# Designing a minibinder against a Terrabacter nucleoside deaminase

The target is a nucleoside deaminase from Terrabacter.

Target sequence: MTVKPSAGSDSDRDMLAVALDEARAGLAEGGIPIGGALFAADGTLLGRGRNRRVQEDDPSIHGETDAFRKAGRQRSYRGTTMVTTLSPCWYCSGLIRQFGISRLVIGESRTFTGGHDWLADDAGVEVVLLDDPDCVRMMTDFIAARPDLWNEDIGVD

Starting minibinder: DEFESDYDLIREALEILRELLPNDPDMQQMIRELLRIVDKKMEKGREDDRFVIIHLFFLLMFLAEIARKKGITNEELDRLMEEVRRRLRRRMQ

All structures and binding effects described here are computed predictions, not experimental measurements.

## 1. K40E

In the binder's second helix, K40 rests against target P59. What happens when its charge is reversed with K40E?

The candidate is predicted to bind far better and becomes the best design so far. E40 keeps the P59 contact and forms a salt bridge with target R53. Pairing with this arginine probably outweighs the cost of lying near the target's acidic E152.

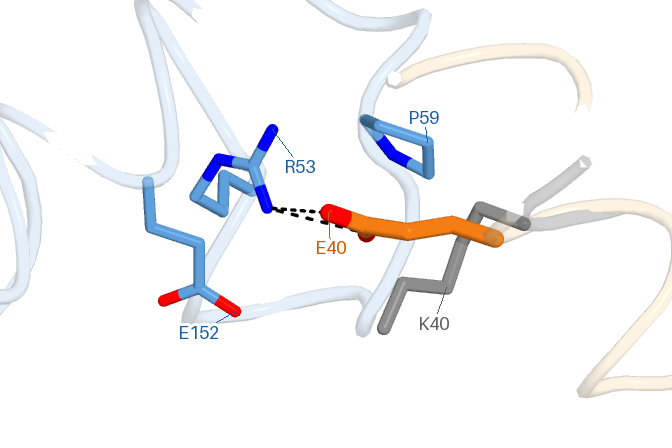
K40E with target R53, P59 and E152; close-ups show the old side chain in gray, the new in orange and target residues in blue. Throughout, dashed lines are the polar contacts of just the one model drawn; the text follows the consensus of the predictions, so the two can differ.

## 2. E33Q

Binder E33, in the same helix, touches target C89 and W90 and hydrogen-bonds to the backbone of W90 and Y91. Can the similarly shaped amide of E33Q do that job?

The substitution is predicted to be strongly deleterious and is dropped. Q33 retains only the hydrogen bond to W90. A carboxylate has two oxygens to accept bonds from backbone NH groups, and the site may need both that arrangement and the charge.

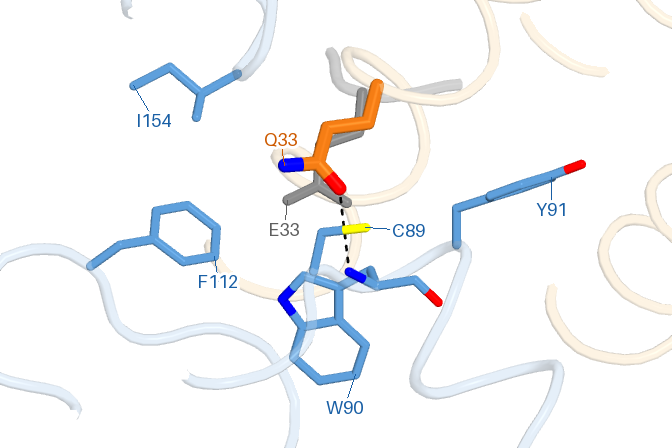
E33Q with target C89, W90, Y91, F112 and I154.

## 3. F62Q

In the third helix, binder F62 lies against target W118. How does the polar side chain of F62Q fare there?

Predicted binding is much worse, so F62 stays. The candidate cannot be placed reliably on the target, which leaves its contacts unknown. Plausibly, glutamine cannot replace the broad nonpolar surface that a ring offers to tryptophan.

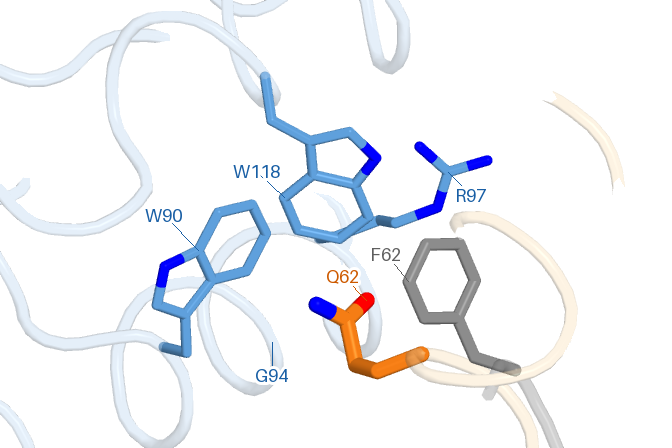
F62Q laid onto the earlier design's pose, with target W90, G94, R97 and W118.

## 4. R32A/E40S/F58R

Binder R32 grazes target G155, E40 pairs with target R53, and F58, in the third helix, leans on target Q98. What does R32A/E40S/F58R do?

This candidate is predicted to bind worse and is set aside. A32 makes no lasting contact, R58 still meets Q98, and S40 touches P59 without reaching R53. The missing salt bridge is a likely contributor, though the three effects cannot be separated.

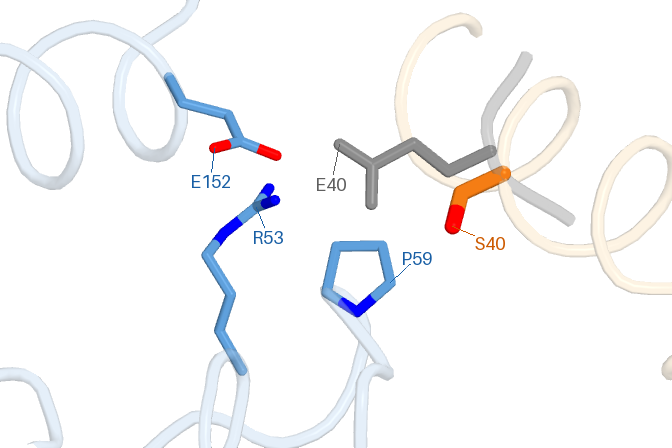
E40S with target R53, P59 and E152.

## 5. E40Q

E40Q keeps the length of binder E40, which touches target P59 and pairs with R53, but removes its charge. Does that matter?

The change is predicted to be deleterious, and E40 remains. Q40 still touches P59, but its link to R53 is now a neutral hydrogen bond. This suggests that the negative charge itself is valuable.

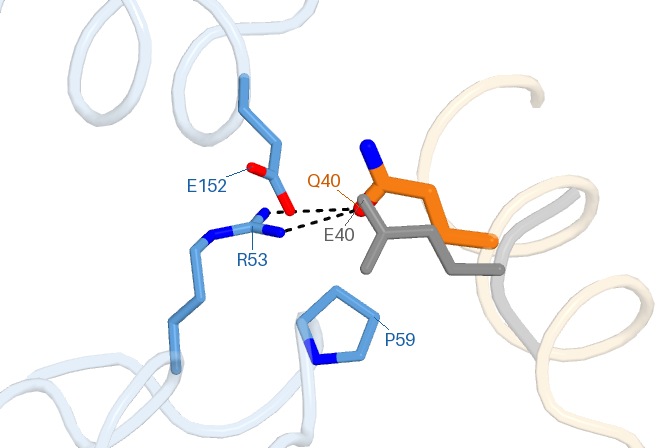
E40Q with target R53, P59 and E152.

## 6. I37H

Binder I37, in the second helix, sits against target P59 and Y91. Will that spot take the ring introduced by I37H?

The candidate is predicted to bind far worse, with no dependable placement on the target, and is discarded. Histidine is flat and polar, probably a poor match for a space between proline and tyrosine rings.

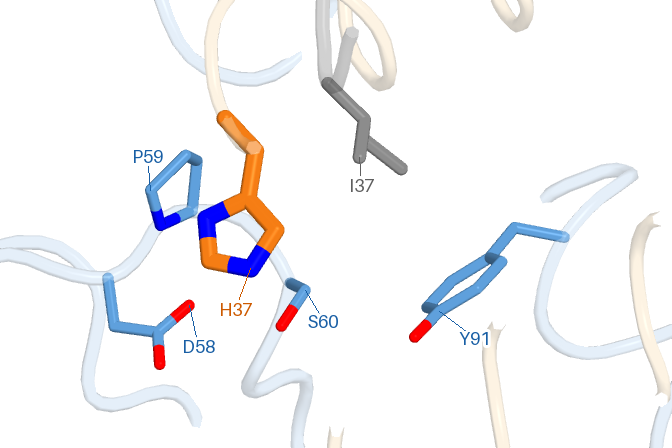
I37H with target D58, P59, S60 and Y91.

## 7. R46F

From a binder loop, R46 forms a salt bridge with target D58 and hydrogen-bonds to the backbone of E56 and D57. What follows from R46F?

The predicted effect is neutral, and the best design so far is unchanged. F46 has no consistent target contact, while binder D49 gains a salt bridge with target R69. The arginine's bonds may be worth little on an exposed loop, or the new contacts may compensate.

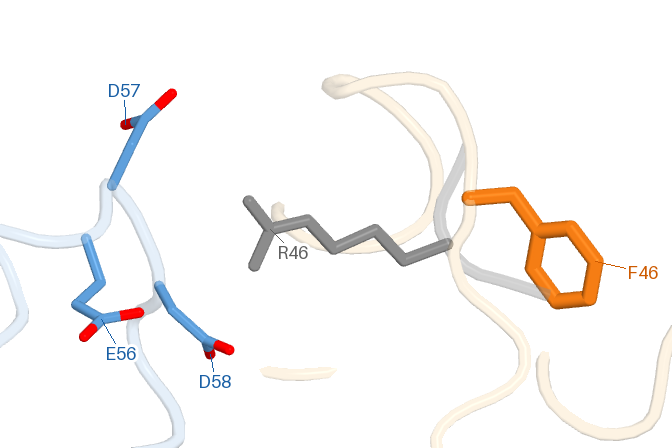
R46F with target E56, D57 and D58.

## 8. E33I/F51L/F62Y

Binder E33 bonds to the target backbone at W90 and Y91. In the third helix, F51 touches target F68, L95 and F99, and F62 touches W118. How does E33I/F51L/F62Y compare?

The combination is predicted to be deleterious and is not kept. I33 contacts target C89 and I154 but loses the backbone bonds, L51 only brushes F99, and Y62 adds a hydrogen bond to W118. The losses at 33 and 51 could outweigh that addition, but no single substitution can be blamed.

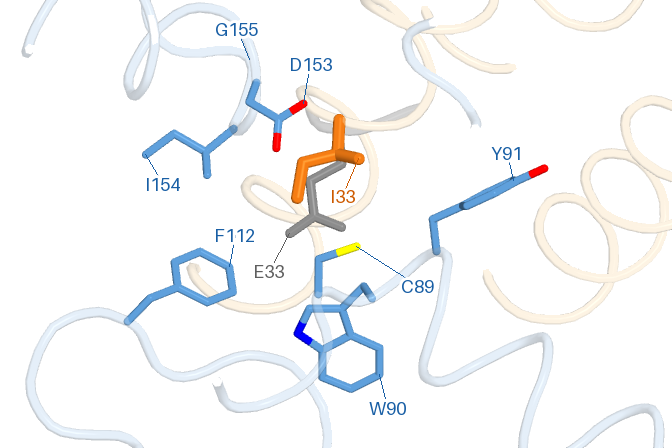
E33I with target C89, W90, Y91, F112, D153, I154 and G155.

## 9. E33F

Besides its backbone bonds, binder E33 touches target C89 and W90, in a region rich in nonpolar side chains. Would E33F suit these surroundings?

Binding is predicted to be much worse, so E33 is retained. F33 reaches target H62, C89, Y91 and I154, yet makes neither backbone hydrogen bond. Wider packing apparently cannot replace the carboxylate's polar interactions.

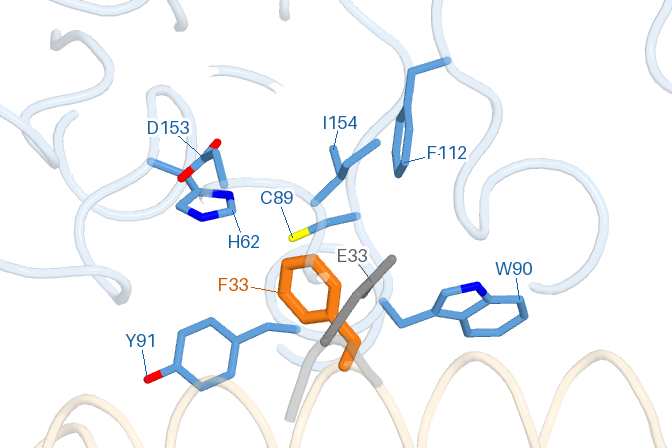
E33F with target H62, C89, W90, Y91, F112, D153 and I154.

## 10. R46N/F58Y/L59A

Binder R46 contacts the target loop from E56 to D58. In the third helix, F58 meets target Q98, and L59 meets Y91 and G94. What comes of R46N/F58Y/L59A?

The set is predicted to be beneficial, and all three substitutions enter the best design so far. N46 has no regular target contact, Y58 adds a hydrogen bond to Q98, and the backbone of A59 bonds to target W90. That tryptophan now meets binder L34 and loses D26, M27 and Q29. A smaller residue at 59 may let the helices settle differently, with help from the tyrosine hydroxyl, but the gain belongs to the group.

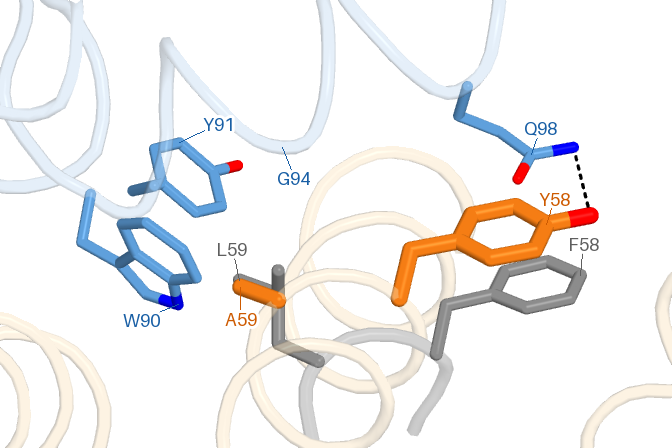
L59A and F58Y with target W90, Y91, G94 and Q98.

## 11. N46K

Binder N46 makes no sustained contact with the target. Does restoring a positive charge to this loop with N46K make a difference?

The substitution is predicted to be neutral, and N46 stays. K46 finds no stable partner either. Together with R46F, this suggests that the position is tolerant.

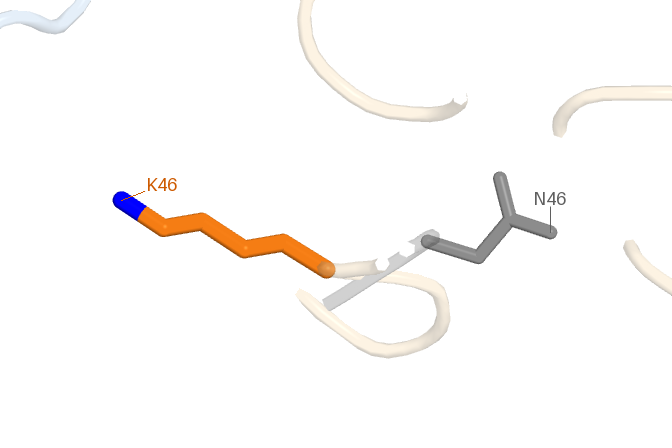
N46K, with no target residue close enough to be drawn.

## 12. R36S

In the second helix, binder R36 touches target E152 and G155 and bonds to the E152 backbone, while lying near the positive R53. What is the effect of shortening it with R36S?

The candidate is predicted to bind about as well and is not adopted. S36 only skims E152 and G155. Relief from repulsion by R53 may offset the lost contacts.

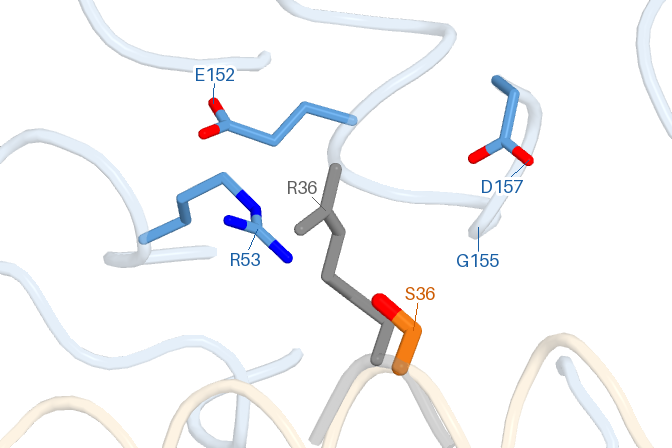
R36S with target R53, E152, G155 and D157.

## 13. M30A

Binder M30, also in the second helix, rests on target W90. Is the methyl group left by M30A enough?

Predicted binding is worse, so methionine stays. A30 still touches W90 but presumably covers less of its ring. Binder Y58 also loses its hydrogen bond to target Q98, hinting at a wider shift.

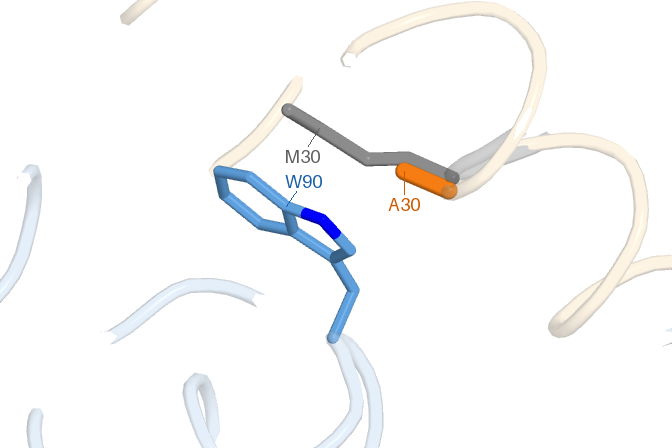
M30A with target W90.

## 14. K41L

Toward the end of the second helix, binder K41 forms a salt bridge with target D58. How does the nonpolar K41L perform?

It is predicted to be deleterious and is left behind. L41 leans on target P59 and gives up the bridge. This acidic loop seems to reward a complementary charge more than extra packing at position 41.

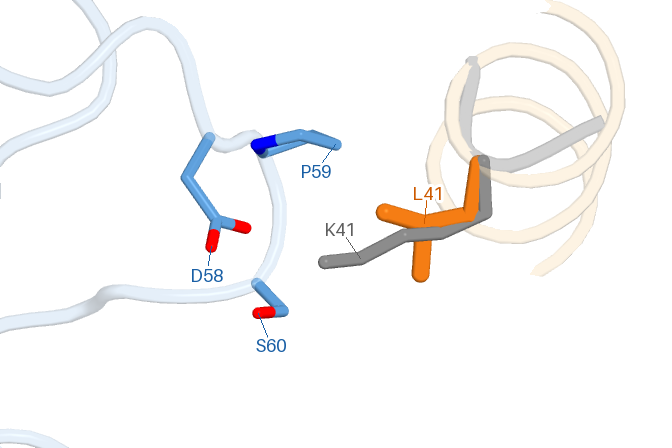
K41L with target D58, P59 and S60.

## 15. R36H/I37V/L63M

Binder R36 contacts target E152 and G155, I37 contacts P59 and Y91, and L63, in the third helix, contacts W90. What happens with R36H/I37V/L63M?

The candidate is predicted to bind far worse and is dropped. Its position on the target is too uncertain for contacts to explain the result. Since position 36 tolerates serine, altered packing at 37 or 63 is a reasonable suspect, although histidine could bring problems of its own.

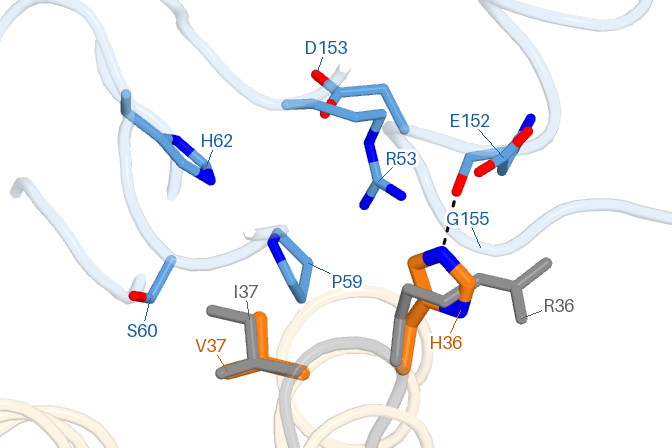
R36H and I37V with target R53, P59, S60, H62, E152, D153 and G155.

## 16. A59M

Binder A59 bonds to target W90 through its backbone. What does the longer side chain of A59M bring?

The model predicts worse binding, so A59 is kept. M59 touches target G94, but the backbone bond disappears. W90 regains binder D26 and Q29 and loses L34, partly restoring the arrangement seen with leucine at 59. Bulk here probably prevents a closer fit.

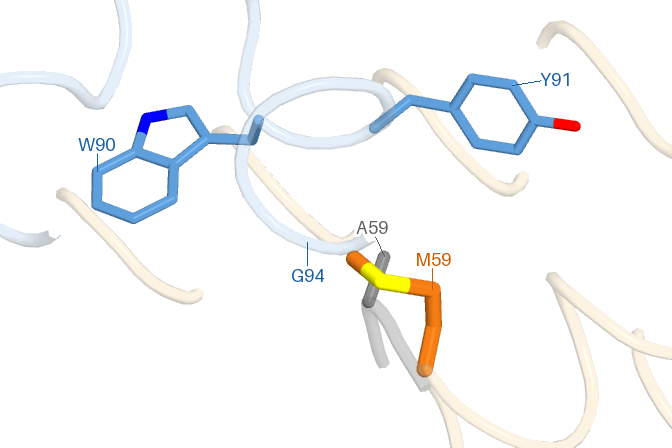
A59M with target W90, Y91 and G94.

## 17. E40D/V52M/L56M

Binder E40 pairs with target R53, while V52 and L56, in the third helix, touch target S60 and Y91 respectively. Does E40D/V52M/L56M, which preserves each residue's general chemistry, change much?

It is predicted to be strongly deleterious and is not carried forward. D40 loses the R53 bridge and lies near the like-charged target D58. M52 spreads across target S60, R69 and Y91, while M56 loses contact. Aspartate may be too short for R53, though the methionines could share responsibility.

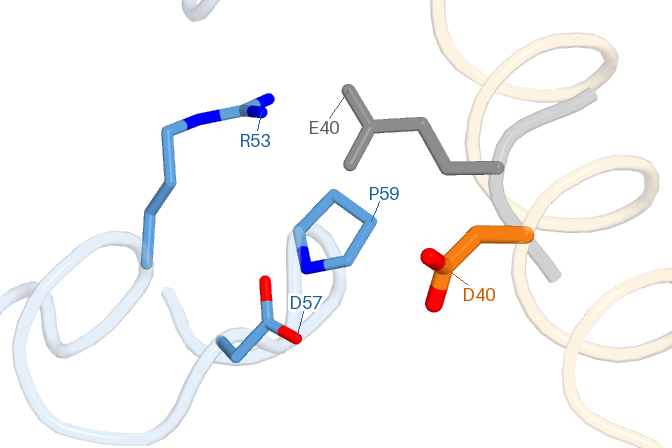
E40D with target R53, D57 and P59.

## 18. L20I/E33M/Y58I

Binder L20, in the first helix, has no persistent target contact. E33 touches target C89 and bonds to the W90 backbone, and Y58 hydrogen-bonds to Q98. How does L20I/E33M/Y58I fare?

This candidate is predicted to bind much worse and is set aside. I20 still makes no steady contact, M33 meets target C89, F112 and I154, and I58 meets G94 and Q98. Both hydrogen bonds are gone. The result fits the other replacements of E33, without isolating that position.

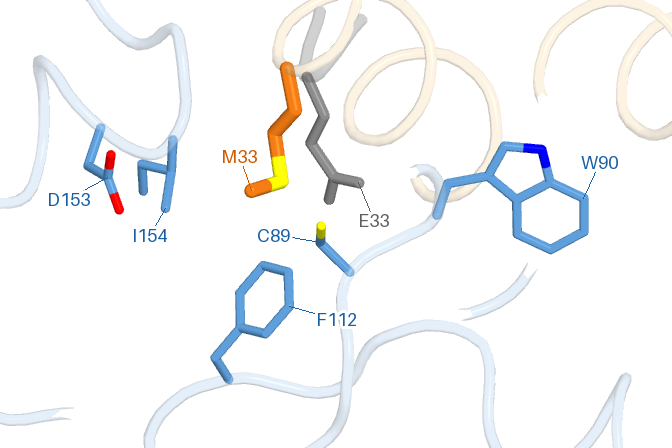
E33M with target C89, W90, F112, D153 and I154.

## What the predictions favor

The best design overall is candidate 10, which carries K40E/R46N/F58Y/L59A. It is predicted to bind far better than the starting design, with a confidently modelled interface.

Final sequence: DEFESDYDLIREALEILRELLPNDPDMQQMIRELLRIVDEKMEKGNEDDRFVIIHLFYALMFLAEIARKKGITNEELDRLMEEVRRRLRRRMQ

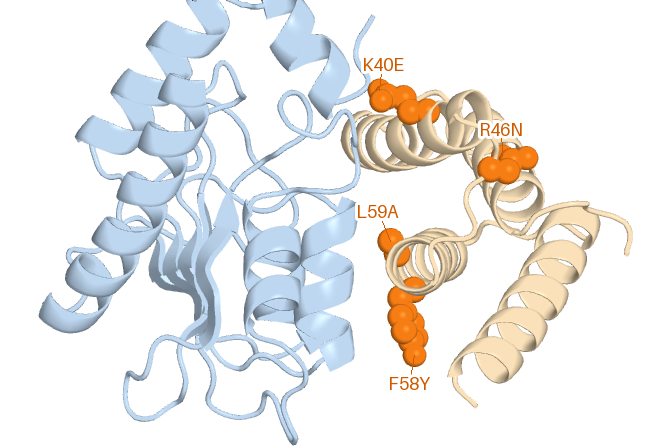
The final complex, with the target in pale blue, the binder in pale orange and side chains that differ from the start as orange spheres.

The predictions favor a binder whose second and third helices surround target W90 and Y91 with nonpolar side chains. Binder M30, I37 and F62 have the clearest support: methionine against W90, a branched aliphatic residue against P59 and Y91, and an aromatic ring against W118. Binder L34, L56, L63 and I66 complete this surface in the model. Position 59 appears best kept small, and tyrosine at 58 offers target Q98 a hydrogen bond, although its benefit is not tested alone.

Three charged binder residues are also favored: E33 at the target backbone around W90, E40 opposite R53, and K41 opposite D58. Position 46 is permissive, and position 36 accepts serine.

The changes to avoid are replacing those charges with amides or nonpolar groups, putting histidine at 37 or glutamine at 62, trimming M30 and enlarging A59. At 33 especially, added packing is not predicted to make up for losing the glutamate.